# A nanobody against a DnaD domain-containing protein

A phenylalanine on one of the target's helices is the landmark of this site, lying against both framework and CDR2 residues of a 126-residue nanobody. The target is a DnaD domain-containing protein from Bacillaceae. Nothing here has been measured at the bench: the structures and all effects on binding are computed.

Target sequence: MEKLEDYICRLSSKGFRLGEEAIGFIYFGKQLTSAPDWIVNIALENTLKAQKRFDGGFYISLLETLVNGKVSNRKEANQLMKEHGLQVS

Starting nanobody: EVQLVESGGGVVQPGGSLRLSCAASGFAVSRNSVYWYRQAAGIERELIASISGRGNIVYVKSVKGRFTISRDNSENTMYLQMNSLRAEDTGLYYCAKLDPGRSFGWRLRGDEYHYWGQGTLVTVSS

The two are predicted to dock like this:
Amino acid sequence: MEKLEDYICRLSSKGFRLGEEAIGFIYFGKQLTSAPDWIVNIALENTLKAQKRFDGGFYISLLETLVNGKVSNRKEANQLMKEHGLQVS
Amino acid sequence: EVQLVESGGGVVQPGGSLRLSCAASGFAVSRNSVYWYRQAAGIERELIASISGRGNIVYVKSVKGRFTISRDNSENTMYLQMNSLRAEDTGLYYCAKLDPGRSFGWRLRGDEYHYWGQGTLVTVSS
């Protein structure tokens, strides 16, 4: 599974330049929820897809939803997001 | 019905202390994440601290070491002890809880997924 730091770097190389405040907020959410990096990456990815920018409230809402849903893999995460009305690819 | 009521704001000198309260109803603070935000004039609300239902506590860098979250489960109240206050801490302080059942729409902003209080004003001035 891709580490959060590496995923953030990959986003930057694709033109998604996250500022220090956004990166700090991402790690704040990870620490608060004790989420593993793969869940944080899914929450961040889908926030950017849905909002077309980093939206901290959307991000942390989605992250908590995924953690509370106790998903074990990407398929379960995608299903849970679809159940909450989020379009996933 | 979820409700949050902040209190404890006031005017204080730099270096001073204040203790904010967030009285909650409609949910248990012991089983939910509750957040402190602040808003300075002309700026978006800033997340500053949180305590999760499991008791994980996180602070942003600007307040870490100066602010302390605690909660009293019997009073269903979260507290924010603010020490060593600075002028840049001036603002309206809110507590917030996420709405775990809200559907995610393409056009909803993140602040629309929170229940908010009315806020309590903290002014740090000489």

Numbering runs sequentially along each chain rather than following an antibody scheme. The landmark is target Phe28, which forms a hydrophobic patch with Leu32. The binder's CDR1 hydrogen-bonds to target Glu64, while CDR3 covers a second patch around target Phe58, Ser61 and His84. Every swap is in the binder, and each variant is built on and compared with the reference, meaning the best design so far.

## 1. p.His114Phe

With p.His114Phe in CDR3, the predicted grip on the target is far tighter than before. The histidine grazes target Gly57 and Ser61, whereas the phenylalanine grazes Gly57 and Ile60. Binder Asn56 also gains packing against target Leu32. A nonpolar ring may suit the neighbouring isoleucine better, though such light contacts hardly account for so large a gain. This variant becomes the reference.

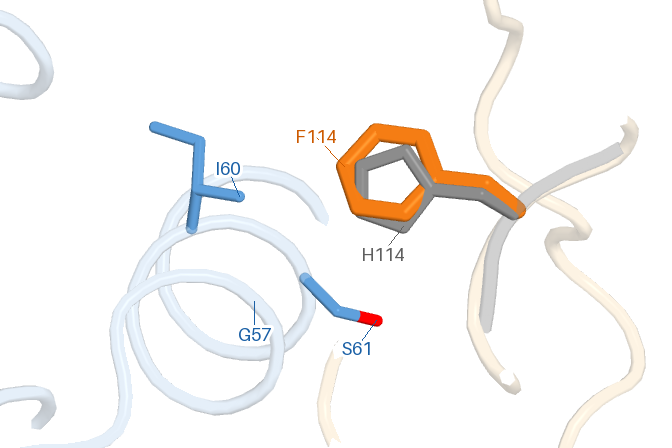
The p.His114Phe swap beside target Gly57, Ile60 and Ser61, with the old side chain gray, the new one orange and target residues blue. Each close-up shows one of several predicted models, with close polar atoms joined by dashes; the text goes by what most predictions agree on, which may be fewer bonds.

## 2. p.Ser50Thr

Benchmarked against the reference, p.Ser50Thr in CDR2 ranks far lower for predicted binding. Both side chains rest on target Phe28 and Leu32, so the contacts offer no explanation. Threonine's extra methyl group may crowd a closely fitted spot. Ser50 stays in the binder.

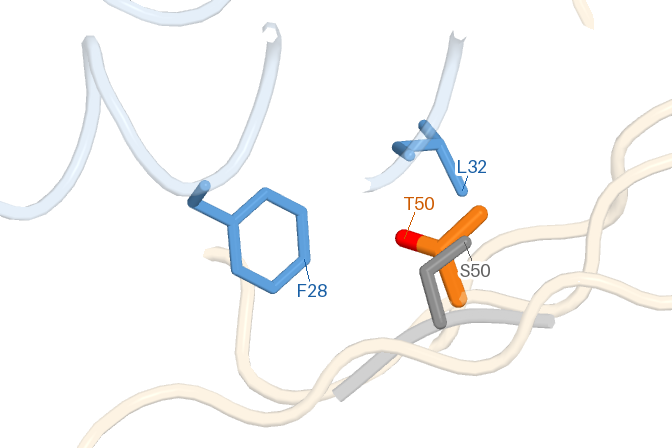
The p.Ser50Thr swap with target Phe28 and Leu32.

## 3. p.Ser103Pro and p.Phe104Leu

Together, the CDR3 swaps p.Ser103Pro and p.Phe104Leu enhance computed affinity. Proline gives up the serine's hydrogen bond to the backbone of target His84. Leucine keeps the phenylalanine's packing against target Phe58, Ser61, Leu62 and Leu86 but lets go of His84, whose backbone now pairs with binder Gly105 instead. Proline may steady the loop, although neither swap can be credited separately. Both are carried forward.

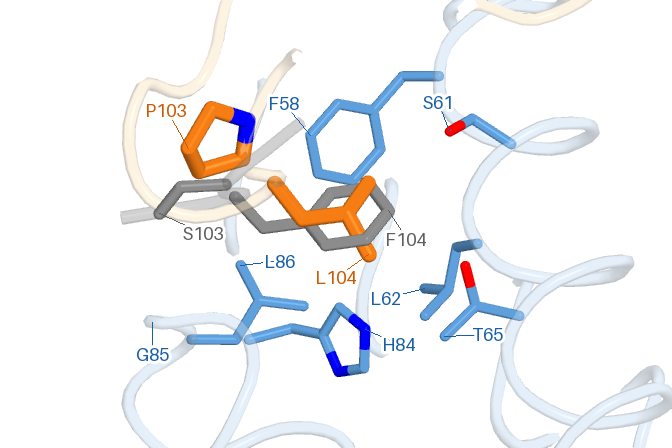
The p.Ser103Pro and p.Phe104Leu swaps among target Phe58, Ser61, Leu62, His84 and Leu86.

## 4. p.Gly110Leu

The p.Gly110Leu variant is modelled to hold the target far more loosely. The CDR3 glycine makes a backbone hydrogen bond to target Asp55, while leucine merely brushes target Gly57. Binder Arg107 also leaves target Ala50, and binder Leu108 loses its backbone bond to target Gln51. This stretch probably relies on a conformation that glycine adopts most easily. The glycine is kept.

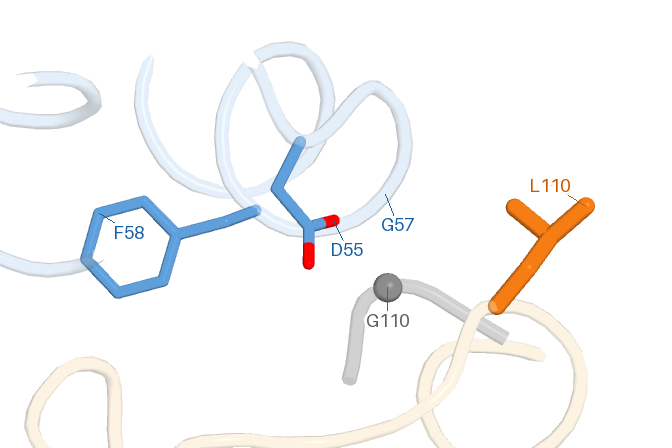
The p.Gly110Leu swap near target Asp55, Gly57 and Phe58.

## 5. p.Leu104Met

Set against the reference, p.Leu104Met ranks far lower for computed binding. Methionine retains the leucine's partners and adds packing and a backbone bond with target His84. Meanwhile, binder Gly105, Arg107 and Leu108 lose their respective contacts with target His84, Ala50 and Gln51. That exchange does not clearly explain the drop; a flexible methionine may cost more to hold in place than a leucine or an aromatic ring. The reference stands.

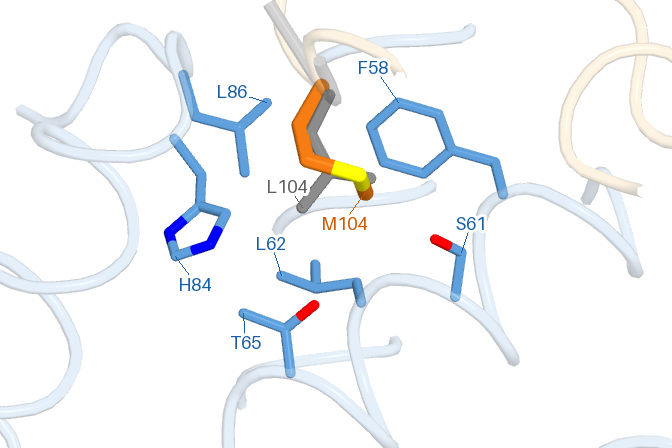
The p.Leu104Met swap among target Phe58, Ser61, Leu62, His84 and Leu86.

## 6. p.Gly105Arg and p.Gly110Ala

Combining p.Gly105Arg and p.Gly110Ala sharply reduces predicted affinity. The two CDR3 glycines' backbone bonds, to target His84 and Asp55, give way to glancing contacts. Packing against target Leu86 and Ala50 and the bond to Gln51 also disappear, although binder Tyr113 picks up target Gly57. The added side chains may reshape the loop, but their effects cannot be separated. Neither is kept.

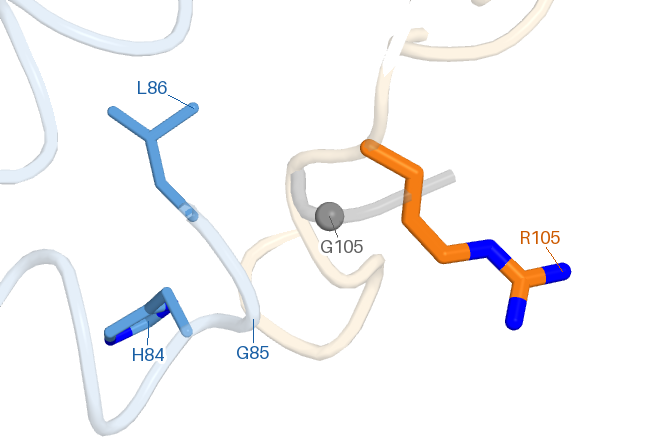
The p.Gly105Arg swap beside target His84, Gly85 and Leu86.

## 7. p.Tyr35Trp, p.Ser52Tyr and p.Asn56Phe

With p.Tyr35Trp in CDR1 and p.Ser52Tyr and p.Asn56Phe in CDR2, the expected grip is far looser. All three original residues lie against target Leu32. The tyrosine also hydrogen-bonds to target Glu64, and the asparagine to target Ser34 and the Leu32 backbone. The variant cannot be placed reliably, so its contacts are unknown; larger rings plausibly crowd the patch and sacrifice those bonds. All three swaps are dropped.

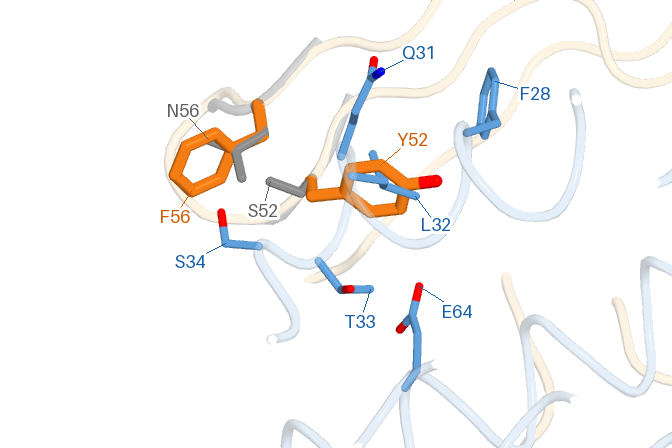
The p.Ser52Tyr and p.Asn56Phe swaps, laid onto the reference pose, near target Phe28, Gln31, Leu32 and Ser34.

## 8. p.Pro100Leu, p.Leu104Phe and p.Gly105Asn

Compared with the reference, the CDR3 variant carrying p.Pro100Leu, p.Leu104Phe and p.Gly105Asn ranks higher for predicted binding. Where proline has no steady contact, leucine skims target Ser61, Glu64, Thr65, Asn68 and His84. The restored phenylalanine packs against target His84 and takes over the backbone bond from binder position 105, where asparagine now lightly meets target Gln51 and Phe58.

Binder Trp106 replaces Leu108 as the backbone partner of target Gln51, binder Phe114 settles onto target Ile60, and binder Arg107 leaves target Ala50. The gain may come from the loop reseating as a whole. All three swaps enter the reference.

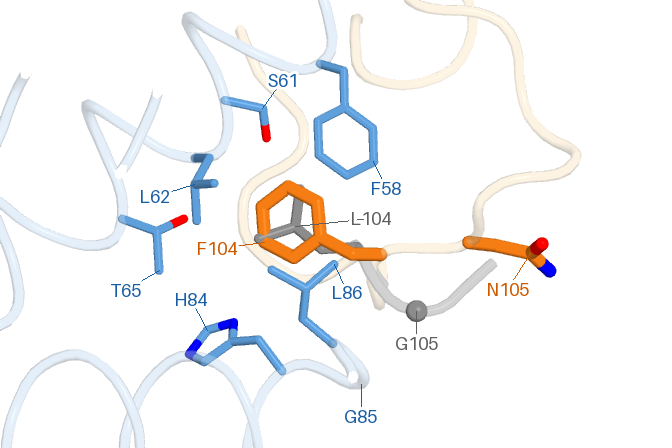
The p.Leu104Phe and p.Gly105Asn swaps among target Phe58, Ser61, Leu62, His84 and Leu86.

## 9. p.Tyr59Arg, p.Leu98Pro and p.Arg109Ser

The combination of p.Tyr59Arg in CDR2 with p.Leu98Pro and p.Arg109Ser in CDR3 reduces modelled affinity. Binder positions 59 and 109 only graze target Phe28 and Asp55, respectively, before and after. The leucine, however, packs against target Ile60, Ser61 and Glu64, while proline just reaches Glu64. That loss is the likeliest cause, even though binder Phe114 gains packing with target Gly57. The reference is unchanged.

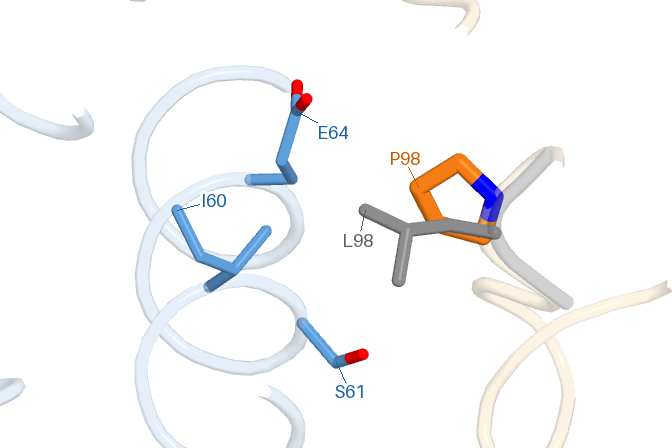
The p.Leu98Pro swap facing target Ile60, Ser61 and Glu64.

## 10. p.Leu98Pro

On its own, p.Leu98Pro loosens the predicted grip. Packing across target Ile60, Ser61 and Glu64 again shrinks to a light touch on Glu64, and binder Phe114 again gains target Gly57. This swap is therefore enough to cause a loss, probably because proline cannot cover the helix as leucine does. The leucine stays.

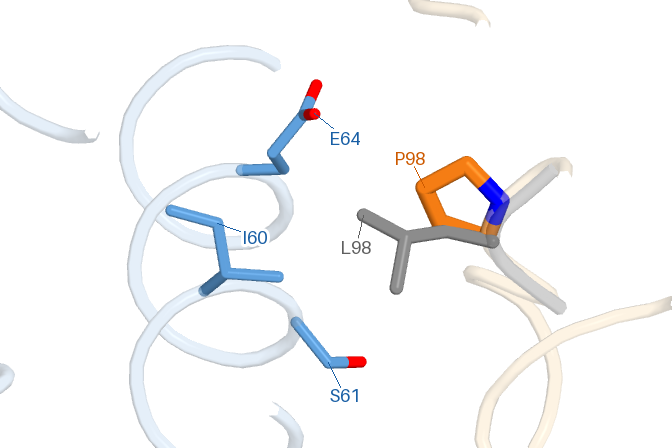
The p.Leu98Pro swap with target Ile60, Ser61 and Glu64.

## 11. p.Val58Leu

Next to the reference, p.Val58Leu in CDR2 ranks far lower for modelled binding. Leucine meets the same target residues as valine, namely Phe28, Gln31 and Leu32, but the binder's framework Val60 loses its packing against target Phe28. The longer side chain may prop the surfaces apart. Valine is retained.

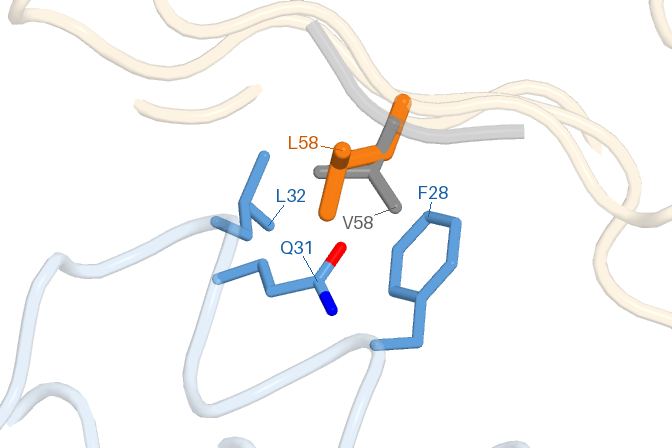
The p.Val58Leu swap against target Phe28, Gln31 and Leu32.

## 12. p.Ser33Ala and p.Val58Ala

Pairing p.Ser33Ala in CDR1 with p.Val58Ala greatly reduces expected affinity. Target Glu64 loses its hydrogen bonds from both binder Ser33 and Tyr35. Binder Ala58 still contacts target Phe28, Gln31 and Leu32, and binder Ile57 gains a backbone bond to that glutamine. Leaving an interface carboxylate without its donors is the more plausible cost, though this variant alone cannot establish it. The pair is not carried forward.

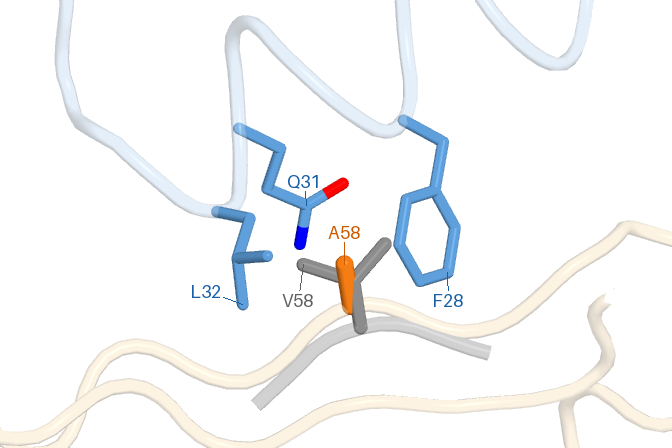
The p.Val58Ala swap against target Phe28, Gln31 and Leu32.

## 13. p.Val58Asn, p.Gly110Gln and p.Tyr113Ser

The variant with p.Val58Asn, p.Gly110Gln and p.Tyr113Ser has a far looser computed grip. In the reference, the valine covers the target's Phe28 patch, the glycine bonds to target Asp55, and the CDR3 tyrosine lies on target Phe58 and Ser61. No dependable arrangement emerges for the new complex, so lost hydrophobic packing and a disturbed loop remain conjectures. None of the swaps is kept.

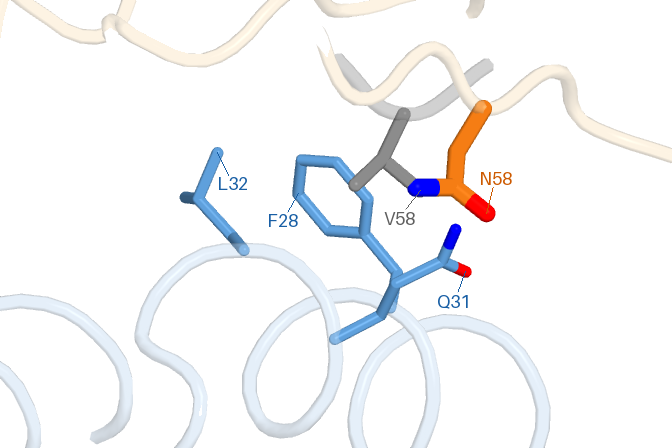
The p.Val58Asn swap with target Phe28, Gln31 and Leu32.

## 14. p.Ser50Thr

Benchmarked against the current reference, p.Ser50Thr again ranks far lower for predicted binding. Threonine preserves the serine's contacts with target Phe28 and Leu32, though this time binder Phe114 loses its packing against target Ile60. A large penalty with two different CDR3 sequences suggests a local intolerance of the extra branch. Serine remains.

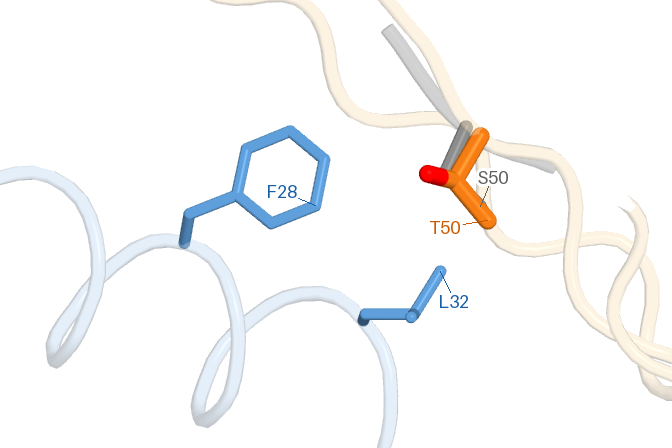
The p.Ser50Thr swap beside target Phe28 and Leu32.

## 15. p.Ser50Lys, p.Tyr59Phe and p.Tyr113Phe

Introducing p.Ser50Lys, p.Tyr59Phe and p.Tyr113Phe steeply reduces computed affinity. The binder's placement becomes too uncertain to read contacts from. The two tyrosines, one grazing target Phe28 and the other resting on target Phe58 and Ser61, lose only their hydroxyls. A long, charged lysine where serine fits against target Phe28 and Leu32 is the stronger suspect, though it is not tested alone. The reference holds.

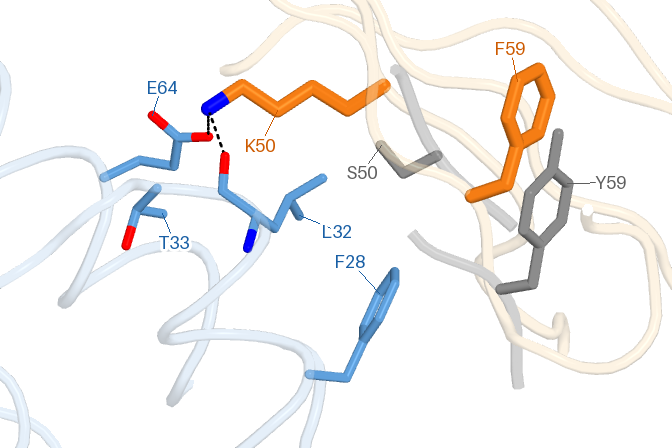
The p.Ser50Lys and p.Tyr59Phe swaps near target Phe28, Leu32, Thr33 and Glu64.

## 16. p.Val58Ala

With p.Val58Ala alone, the predicted grip is about as tight as before. Alanine keeps the valine's contacts with target Phe28, Gln31 and Leu32, and a new backbone bond from binder Ile57 to target Gln31 may offset its smaller size. This points to p.Ser33Ala as the main liability in variant 12. With no clear gain, valine stays.

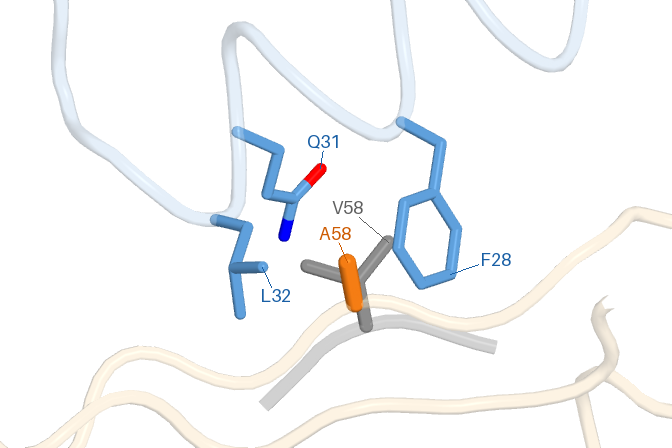
The p.Val58Ala swap beside target Phe28, Gln31 and Leu32.

## What this target wants from a binder

The best design is variant 8, which ranks far above the start for predicted binding and has a confidently modelled interface. It differs from the start by p.Pro100Leu, p.Ser103Pro, p.Gly105Asn and p.His114Phe.

Final nanobody: EVQLVESGGGVVQPGGSLRLSCAASGFAVSRNSVYWYRQAAGIERELIASISGRGNIVYVKSVKGRFTISRDNSENTMYLQMNSLRAEDTGLYYCAKLDLGRPFNWRLRGDEYFYWGQGTLVTVSS

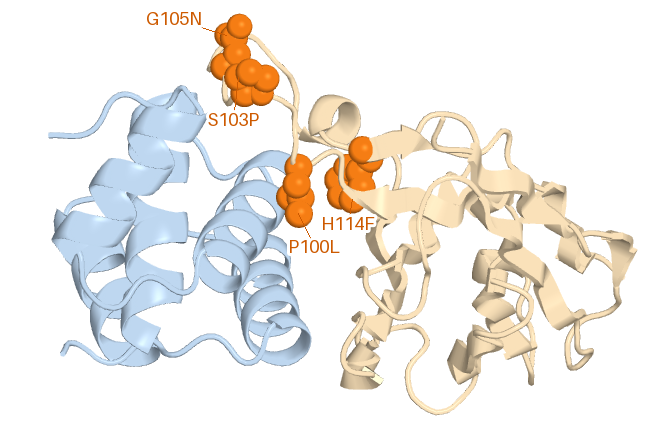
The whole final complex, with the target pale blue, the binder pale orange and side chains that differ from the start as orange spheres.

Over target Phe28 and Leu32, the predictions favor compact binder residues: serine at 50 and valine or alanine at 58, accompanied by Ser52, Asn56 and the framework's Leu47 and Val60. Target Glu64 appears to want the hydroxyl donors of binder Ser33 and Tyr35.

In the binder's CDR3, they favor hydrophobic side chains, with Leu98 and Phe114 against target Ile60, and Phe104 and Tyr113 against target Phe58 and Ser61. Leucine also serves at binder position 104 alongside Pro103. The loop's backbone bonds to target Gln51, Asp55 and His84, with glycine preferred at binder position 110.

The binder swaps to avoid, on these predictions, are threonine at 50, leucine at 58 or 110, proline at 98 and methionine at 104. Less directly, the combined variants argue against crowding target Leu32 with aromatic rings or depriving target Glu64 of its hydrogen bonds.